Student: The target is a Cache domain-containing protein from Alphaproteobacteria.

Target sequence: MTMKSTRPVRALVAALLLTFATPAAASGDRGTAEEAQAMVARAIAHYDEMGAEAALARFNADPAPEFLDRDLYIFVYGPEDAIVAHGVDPSLLGRTYSSFTDVDGKRFGEEMRRTASADGTWVDYKWINPATGEVEQKSSWLVLHDGHLFGVSIYKP

Starting minibinder: MNKEAEERLIKAFAEFTQEVAREKGLNPSLEEAREVVREAFEKLDDFADMARFVKDHYGLDDEDHKELVLFLQLKARV

A model of the two together, with the target as the first chain:
């Protein structure tokens, strides 16, 4: 059979992405760096006000609109190096920093751990954007607080 | 940790693995693909390594590995 092609699988992935895309995928709907930093600050303030257990439960069960807004959502690594809260994807709970390597081989999850700081840091990587179906530049703003690493990511303009 | 969400991911990735394998002239059952994917999830932490495990199991190529990684990235909203 001479009709084998490496492109049908890629076309199938693109079709799957289109079923998840929304009409509001224009660049004006993207969260900004300033909004990501503000969301992390709100998450930490909520954590301090409510205590760890209640805050993490909120981030996991009912994050919108304060901790899930457009393409911005909170995620939190706990003191045992595993994701303990994620605003959109419960399948990631329990994954560690070592789970995350981008398409260029950058081990960006381990970079998050190594660079974790109370002052905050940005970690850059490539990730598929479900709104566009394309691998894009993504960056996470990360702040270490009370043994937890709080993060919100943006797709760079 | 969330067993239901993880099983949905395992099933979805196994179904995609079947499609990639069929493109290369193989015909694994869904049951076989799920077992291979589950083994990858149990043994490995990194999604790219899980995709490589699956790619190596079926004798697929590096472009197929990239497609498997991209599928996991789409489904696991990092």
């Amino acid at each position: 059979m001479t009709m084998k092609s490496t492109r049908p699988v890629r076309a199938l992935v693109a079709a799957l992405l289109l079923t998840f895309a929304t009409p509001a995928a224009a660049s004006g709907d993207r969260g900004t760096a300033e909004e990501a930093q503000a969301m992390v600050a709100r998450a930490i303030a909520h954590y301090d006000e409510m205590g760890a257990e209640a805050a993490l439960a909120r981030f996991n069960a009912d994050p919108a609109p304060e901790f899930l807004d457009r393409d911005l959502y909170i995620f939190v690594y706990g003191p045992e190096d595993a994701i303990v809260a994620h605003g959109v994807d419960p399948s990631l709970l329990g994954r560690t920093y070592s789970s995350f390597t981008d398409v260029d081989g950058k081990r960006f999850g381990e970079e998050m751990r190594r660079t974790a700081s109370a002052d905050g840091t940005w970690v850059d990587y490539k990730w598929i954007n479900p709104a566009t179906g394309e691998v894009e530049q993504k960056s996470s703003w990360l702040v270490l607080h009370d043994g937890h690493l709080f993060g919100v990511s943006i797709y760079k303009p | 940790m969330n067993k239901e969400a993880e099983e949905r991911l395992i099933k979805a990735f196994a179904e995609f693995t079947q499609e990639v394998a069929r493109e290369k002239g193989l015909n694994p059952s869904l049951e076989e693909a799920r077992e291979v994917v589950r083994e990858a999830f149990e043994k490995l932490d990194d999604f790219a390594d899980m995709a490589r495990f699956v790619k190596d199991h079926y004798g697929l190529d590096d472009e197929d590995h990239k497609e498997l990684v991209l599928f996991l990235q789409l489904k696991a909203r990092v």

Tutor: Every structure and binding effect we discuss is a model's prediction, and none is an experimental measurement.

Student: The first trial is A76M. Binder A76 sits in a loop and only grazes target D89, L92 and W127. Could the mutation boost predicted affinity?

Tutor: Yes, predicted binding rises sharply, and this becomes the incumbent, our best design so far. M76 packs against target L92 and W127. Its long, flexible, nonpolar side chain probably fills space that alanine leaves empty. Nearby, binder F47 gains packing on target S99 and F100, though binder L74 loses touch with target P130.

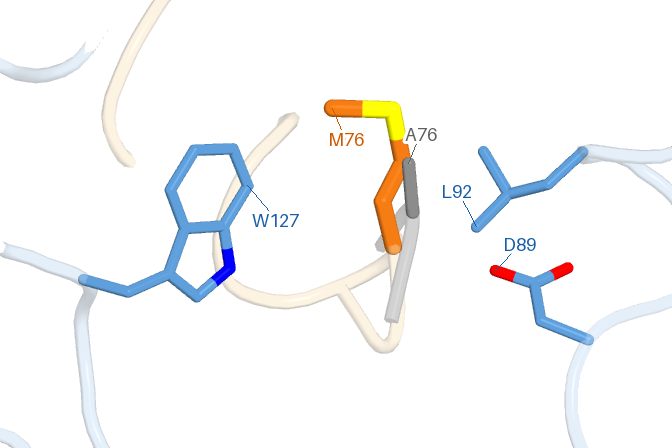
A76M beside target D89, L92 and W127, with the old side chain in gray, the new one in orange and target residues in blue. The close-ups each come from a single predicted structure, whose polar contacts are dashed; the text counts only contacts that most of the models share.

Student: Binder D46, also in a loop, packs on target S99 and hydrogen-bonds to T101. Real talk, is D46N bad news for binding?

Tutor: No, good news: predicted binding rises, and D46N joins the incumbent. N46 keeps both contacts and adds a hydrogen bond to the backbone of target S98. The likely reason is that asparagine's amide can donate a hydrogen to a backbone carbonyl, which a charged aspartate cannot.

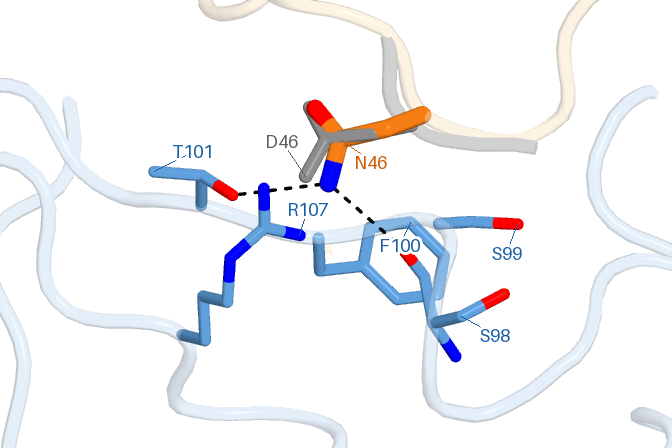
D46N with target S98, S99, F100, T101 and R107.

Student: Binder L70, in helix 4, lightly brushes target V13, V103, I128 and V135. In which direction does L70V push binding?

Tutor: Steeply downward in the prediction, so L70 stays. Valine still grazes target V13 and I128 but no longer reaches V103 or V135. Such faint contacts hardly explain so large a drop. Valine is shorter and less comfortable in a helix, and either could contribute.

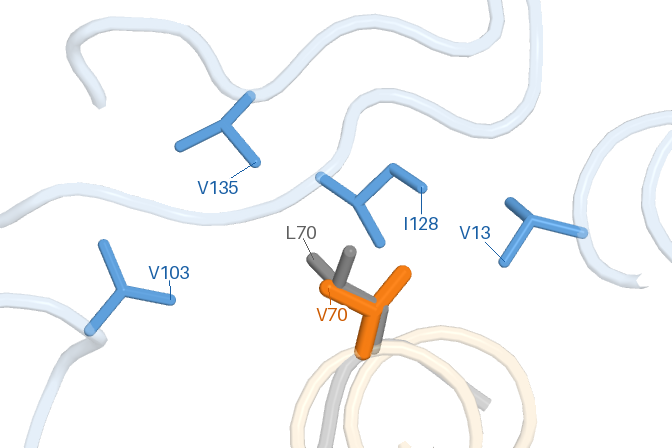
L70V with target V13, V103, I128 and V135.

Student: V78, the binder's last residue, packs on target F100, F108 and W127, while its backbone hydrogen-bonds to target Y73 and K138. Could V78I strengthen predicted binding?

Tutor: No, it is predicted to reduce binding a great deal, and the incumbent stands. I78 has the same partners, and binder D45 even gains hydrogen bonds to target T96 and S99, so the contacts don't explain the loss. Perhaps this aromatic pocket has no comfortable room for an extra carbon.

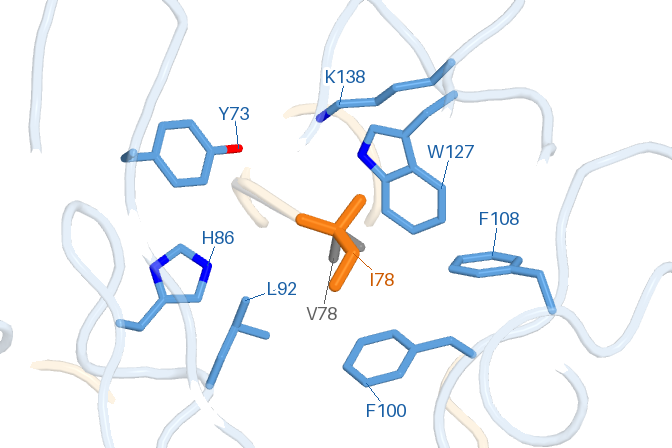
V78I among target Y73, F100, F108, W127 and K138.

Student: Binder G25 lies in a loop and makes no lasting contact with the target. Is G25N bad news for binding?

Tutor: No, it's neutral news: predicted binding is about the same, and we keep glycine. N25 finds no steady partner either, which is presumably why the swap matters so little.

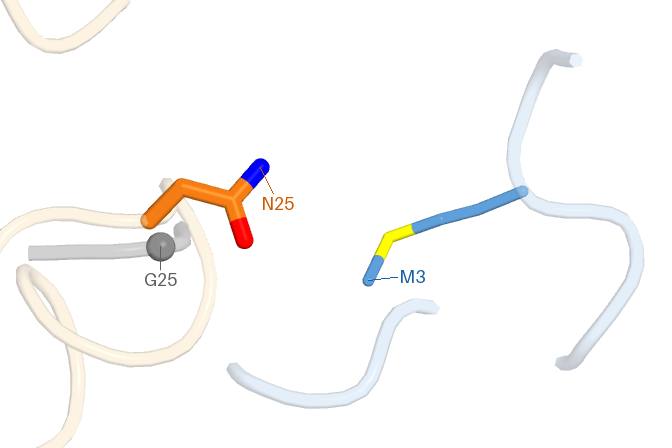
G25N shown with target M3.

Student: Binder E6, in helix 1, forms a salt bridge with target R95. Which way does E6Q push binding?

Tutor: Nowhere much; predicted binding stays put, as does the incumbent. Uncharged Q6 gives up the bridge and merely skims target S91, L93 and R95. That suggests the bridge is worth little, as is often true of charge pairs that water can reach.

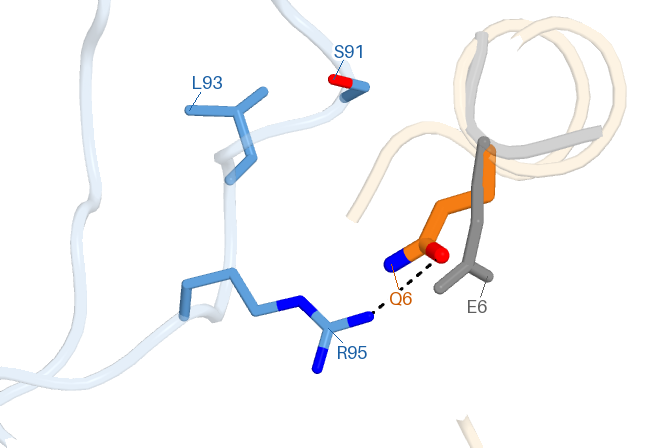
E6Q near target S91, L93 and R95.

Student: Binder N46 hydrogen-bonds to target T101 and the S98 backbone, and packs on S99. Could N46F improve predicted affinity?

Tutor: No, the prediction is far worse, and N46 stays. The model cannot place this variant on the target with confidence, so there are no new contacts to trust. Phenylalanine's ring can make neither hydrogen bond, and it may be too bulky for this polar stretch of loop.

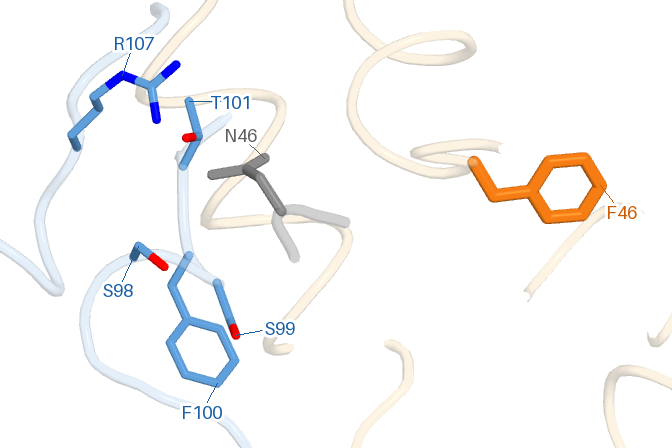
N46F laid onto the earlier design's pose, with target S98, S99, F100, T101 and R107.

Student: Binder F47, in helix 3, packs on target L92, R95, S99 and F100, and shares a backbone-to-backbone hydrogen bond with S99. Real talk, does F47H hurt predicted binding?

Tutor: No, predicted binding improves, and F47H enters the incumbent. H47 keeps the backbone bond, adds a side-chain hydrogen bond to the target S99 backbone, and packs on F100, T101 and W127. Histidine probably suits the site because it offers both a flat ring and a polar nitrogen. Binder M76 also trades its packing on target W127 for R95, and the binder's E6 salt bridge disappears.

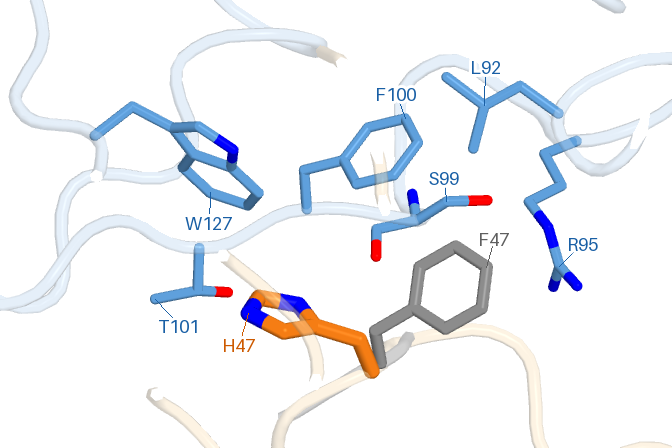
F47H with target L92, R95, S99, F100, T101 and W127.

Student: With H47 in place, binder N46 still touches target S99 and bonds to T101 and the S98 backbone. In which direction does the reversal N46D move binding?

Tutor: Far downward, by the model's estimate, so asparagine remains. D46 holds on to target S99 and T101 but loses the S98 bond, and the return of binder E6's bridge to target R95 doesn't compensate. Asparagine now beats aspartate in both backgrounds, which supports the idea that this position needs a hydrogen-bond donor.

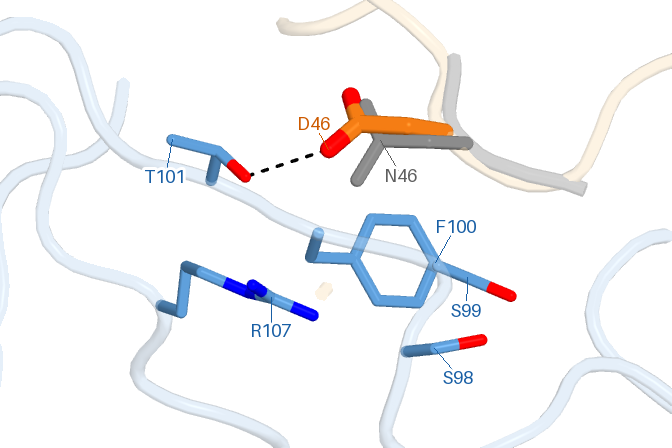
N46D with target S98, S99, F100, T101 and R107.

Student: Binder V78 still rests against target F100, F108 and W127, its backbone bonded to target Y73 and K138. Could V78I boost predicted binding in the current incumbent?

Tutor: No, predicted binding falls here too, though less severely, and valine stays. Isoleucine again keeps the same partners, while binder M76 loses its packing on target R95. A snug pocket, where added bulk disturbs the neighbors, would fit both trials, but that remains an inference.

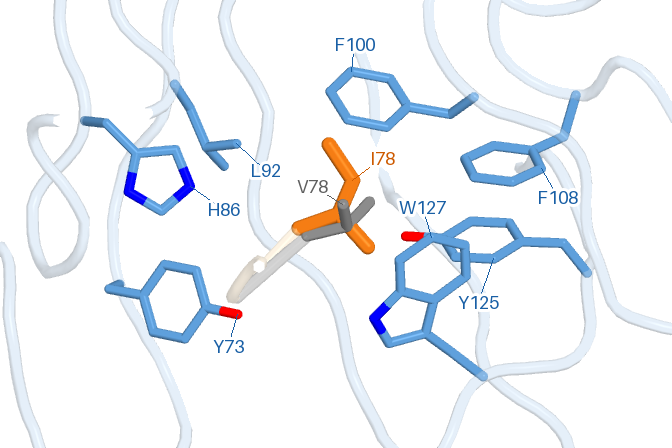
V78I among target Y73, F100, F108, Y125 and W127.

Student: Binder E63, in helix 4, makes a salt bridge with target R10. Is E63D bad news for binding?

Tutor: No, the predicted effect is about neutral, and E63 is retained. Aspartate has the same charge but is one carbon shorter, and it makes no steady target contact. This bridge, too, appears dispensable.

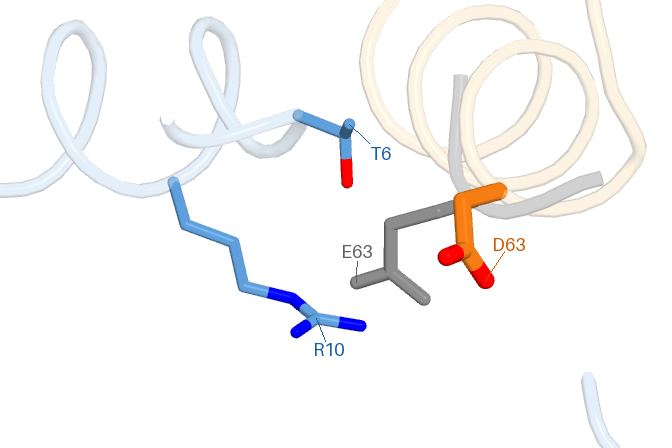
E63D with target T6 and R10.

Student: Binder L74, further along helix 4, packs on target F20, I128 and P130. Where does L74R push binding?

Tutor: Downward, the model predicts, so the incumbent keeps leucine. R74 packs only on target I128. Binder F16, E67 and M76 also lose their packing on target L12, V9 and R95, respectively, although the binder's E6 bridge returns. A long, charged side chain probably sits poorly in this nonpolar patch and unsettles the surrounding fit.

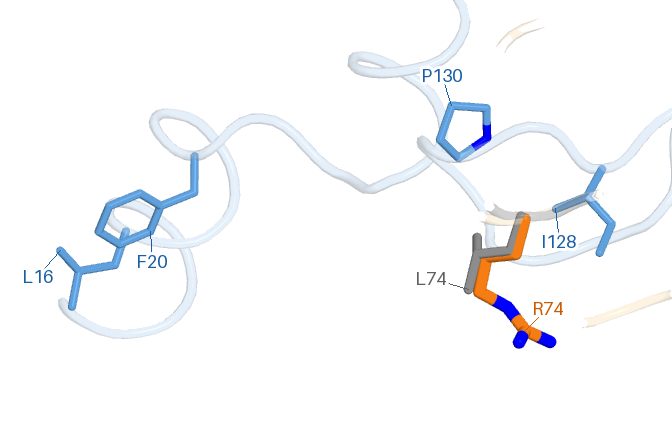
L74R with target L16, F20, I128 and P130.

Student: Binder R77, in the terminal loop, packs on target V88, D89 and P130, and its backbone hydrogen-bonds to target Y73, H86 and D89. Could R77P raise predicted affinity?

Tutor: No, the predicted outcome is much worse, and R77 stays. No reliable bound arrangement emerges for this variant. Proline lacks a backbone NH and restricts the chain's shape, so it plausibly disrupts those hydrogen bonds. It also removes arginine's long side chain, and this trial cannot separate the two effects.

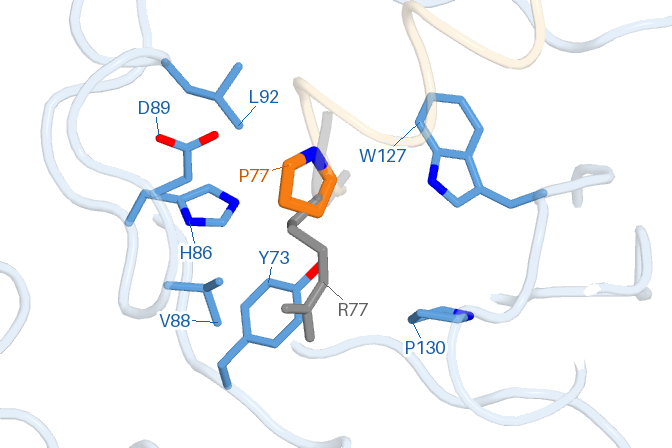
R77P with target Y73, H86, V88, D89 and P130.

Student: Binder E67, in helix 4, packs on target V9. Real talk, is E67Q bad for binding?

Tutor: No, predicted binding hardly changes, and the incumbent carries on as it is. Q67 only brushes target V9. Neither the negative charge nor close packing at this spot seems to contribute much.

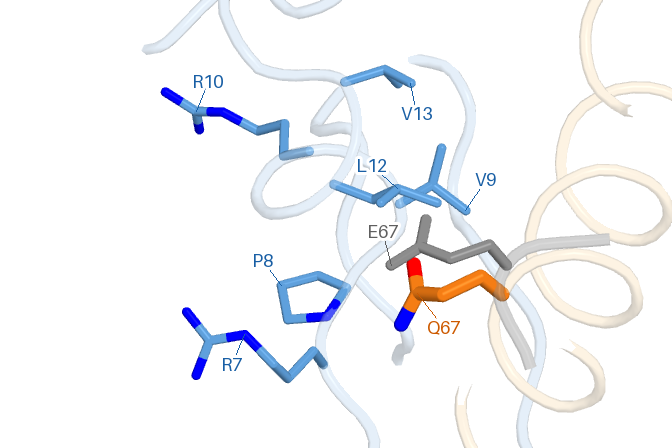
E67Q with target R7, P8, V9, R10, L12 and V13.

Student: Binder D45, a loop residue, hydrogen-bonds to target T96, S98 and S99, and its backbone also bonds to S99. In which direction does D45L push binding?

Tutor: Neither way; predicted binding stays roughly level, and we keep D45. Leucine loses all those bonds and makes only glancing contact with target S99. The contacts alone don't explain that tolerance. Possibly aspartate's bonds only just repay the cost of shedding its water.

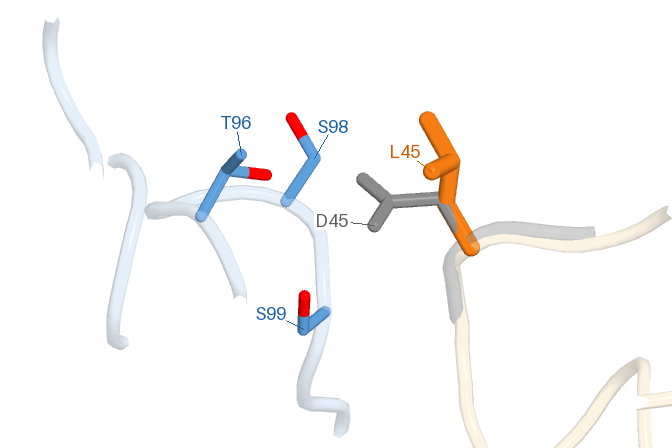
D45L with target T96, S98 and S99.

Student: Binder R77 lies against target V88, D89 and P130, with its backbone bonded to target Y73, H86 and D89. Could R77L boost predicted binding?

Tutor: No, it is predicted to weaken binding greatly, so arginine is kept. L77 preserves the backbone bonds and the packing on target V88, but loses the packing on D89 and P130. Binder M1 also slips off target L93 and G94, and binder L70 off target I128. Since proline and leucine both fare badly, the side chain itself probably matters, through its reach and perhaps its positive charge near target D89.

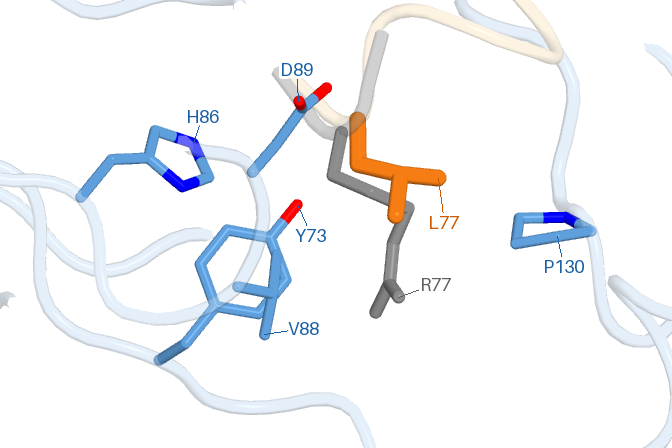
R77L with target Y73, H86, V88, D89 and P130.

Student: Which design comes out best overall?

Tutor: The one carrying D46N/F47H/A76M. It is predicted to bind far better than the starting design, and its interface is modelled with confidence.

Final sequence: MNKEAEERLIKAFAEFTQEVAREKGLNPSLEEAREVVREAFEKLDNHADMARFVKDHYGLDDEDHKELVLFLQLKMRV

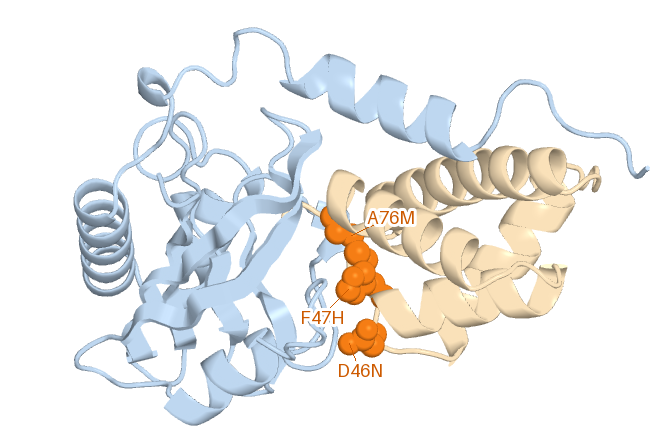
The whole final complex, with the target in pale blue, the binder in pale orange and the side chains that differ from the start as orange spheres.

Student: So what does this target want from a binder?

Tutor: The predictions favor close fit in two regions. One is the binder's tail: methionine at 76 against target L92 and R95, arginine at 77 across target V88, D89 and P130, and valine at 78 among target F100, F108 and W127, all with their backbone hydrogen bonds intact. Leucines at binder 70 and 74 support this by meeting nonpolar target residues around I128.

The other is the target loop from S98 to T101, where the predictions favor polar side chains that can bond to its backbone: asparagine at binder 46 and histidine at 47. Binder positions 6, 25, 45, 63 and 67 tolerate the mutations tried, so their salt bridges and other contacts look less important.

In the binder, the predictions argue against aspartate or a bulky nonpolar ring at 46, shortening 70 to valine, putting arginine at 74, replacing R77 with proline or leucine, and enlarging V78 even to isoleucine.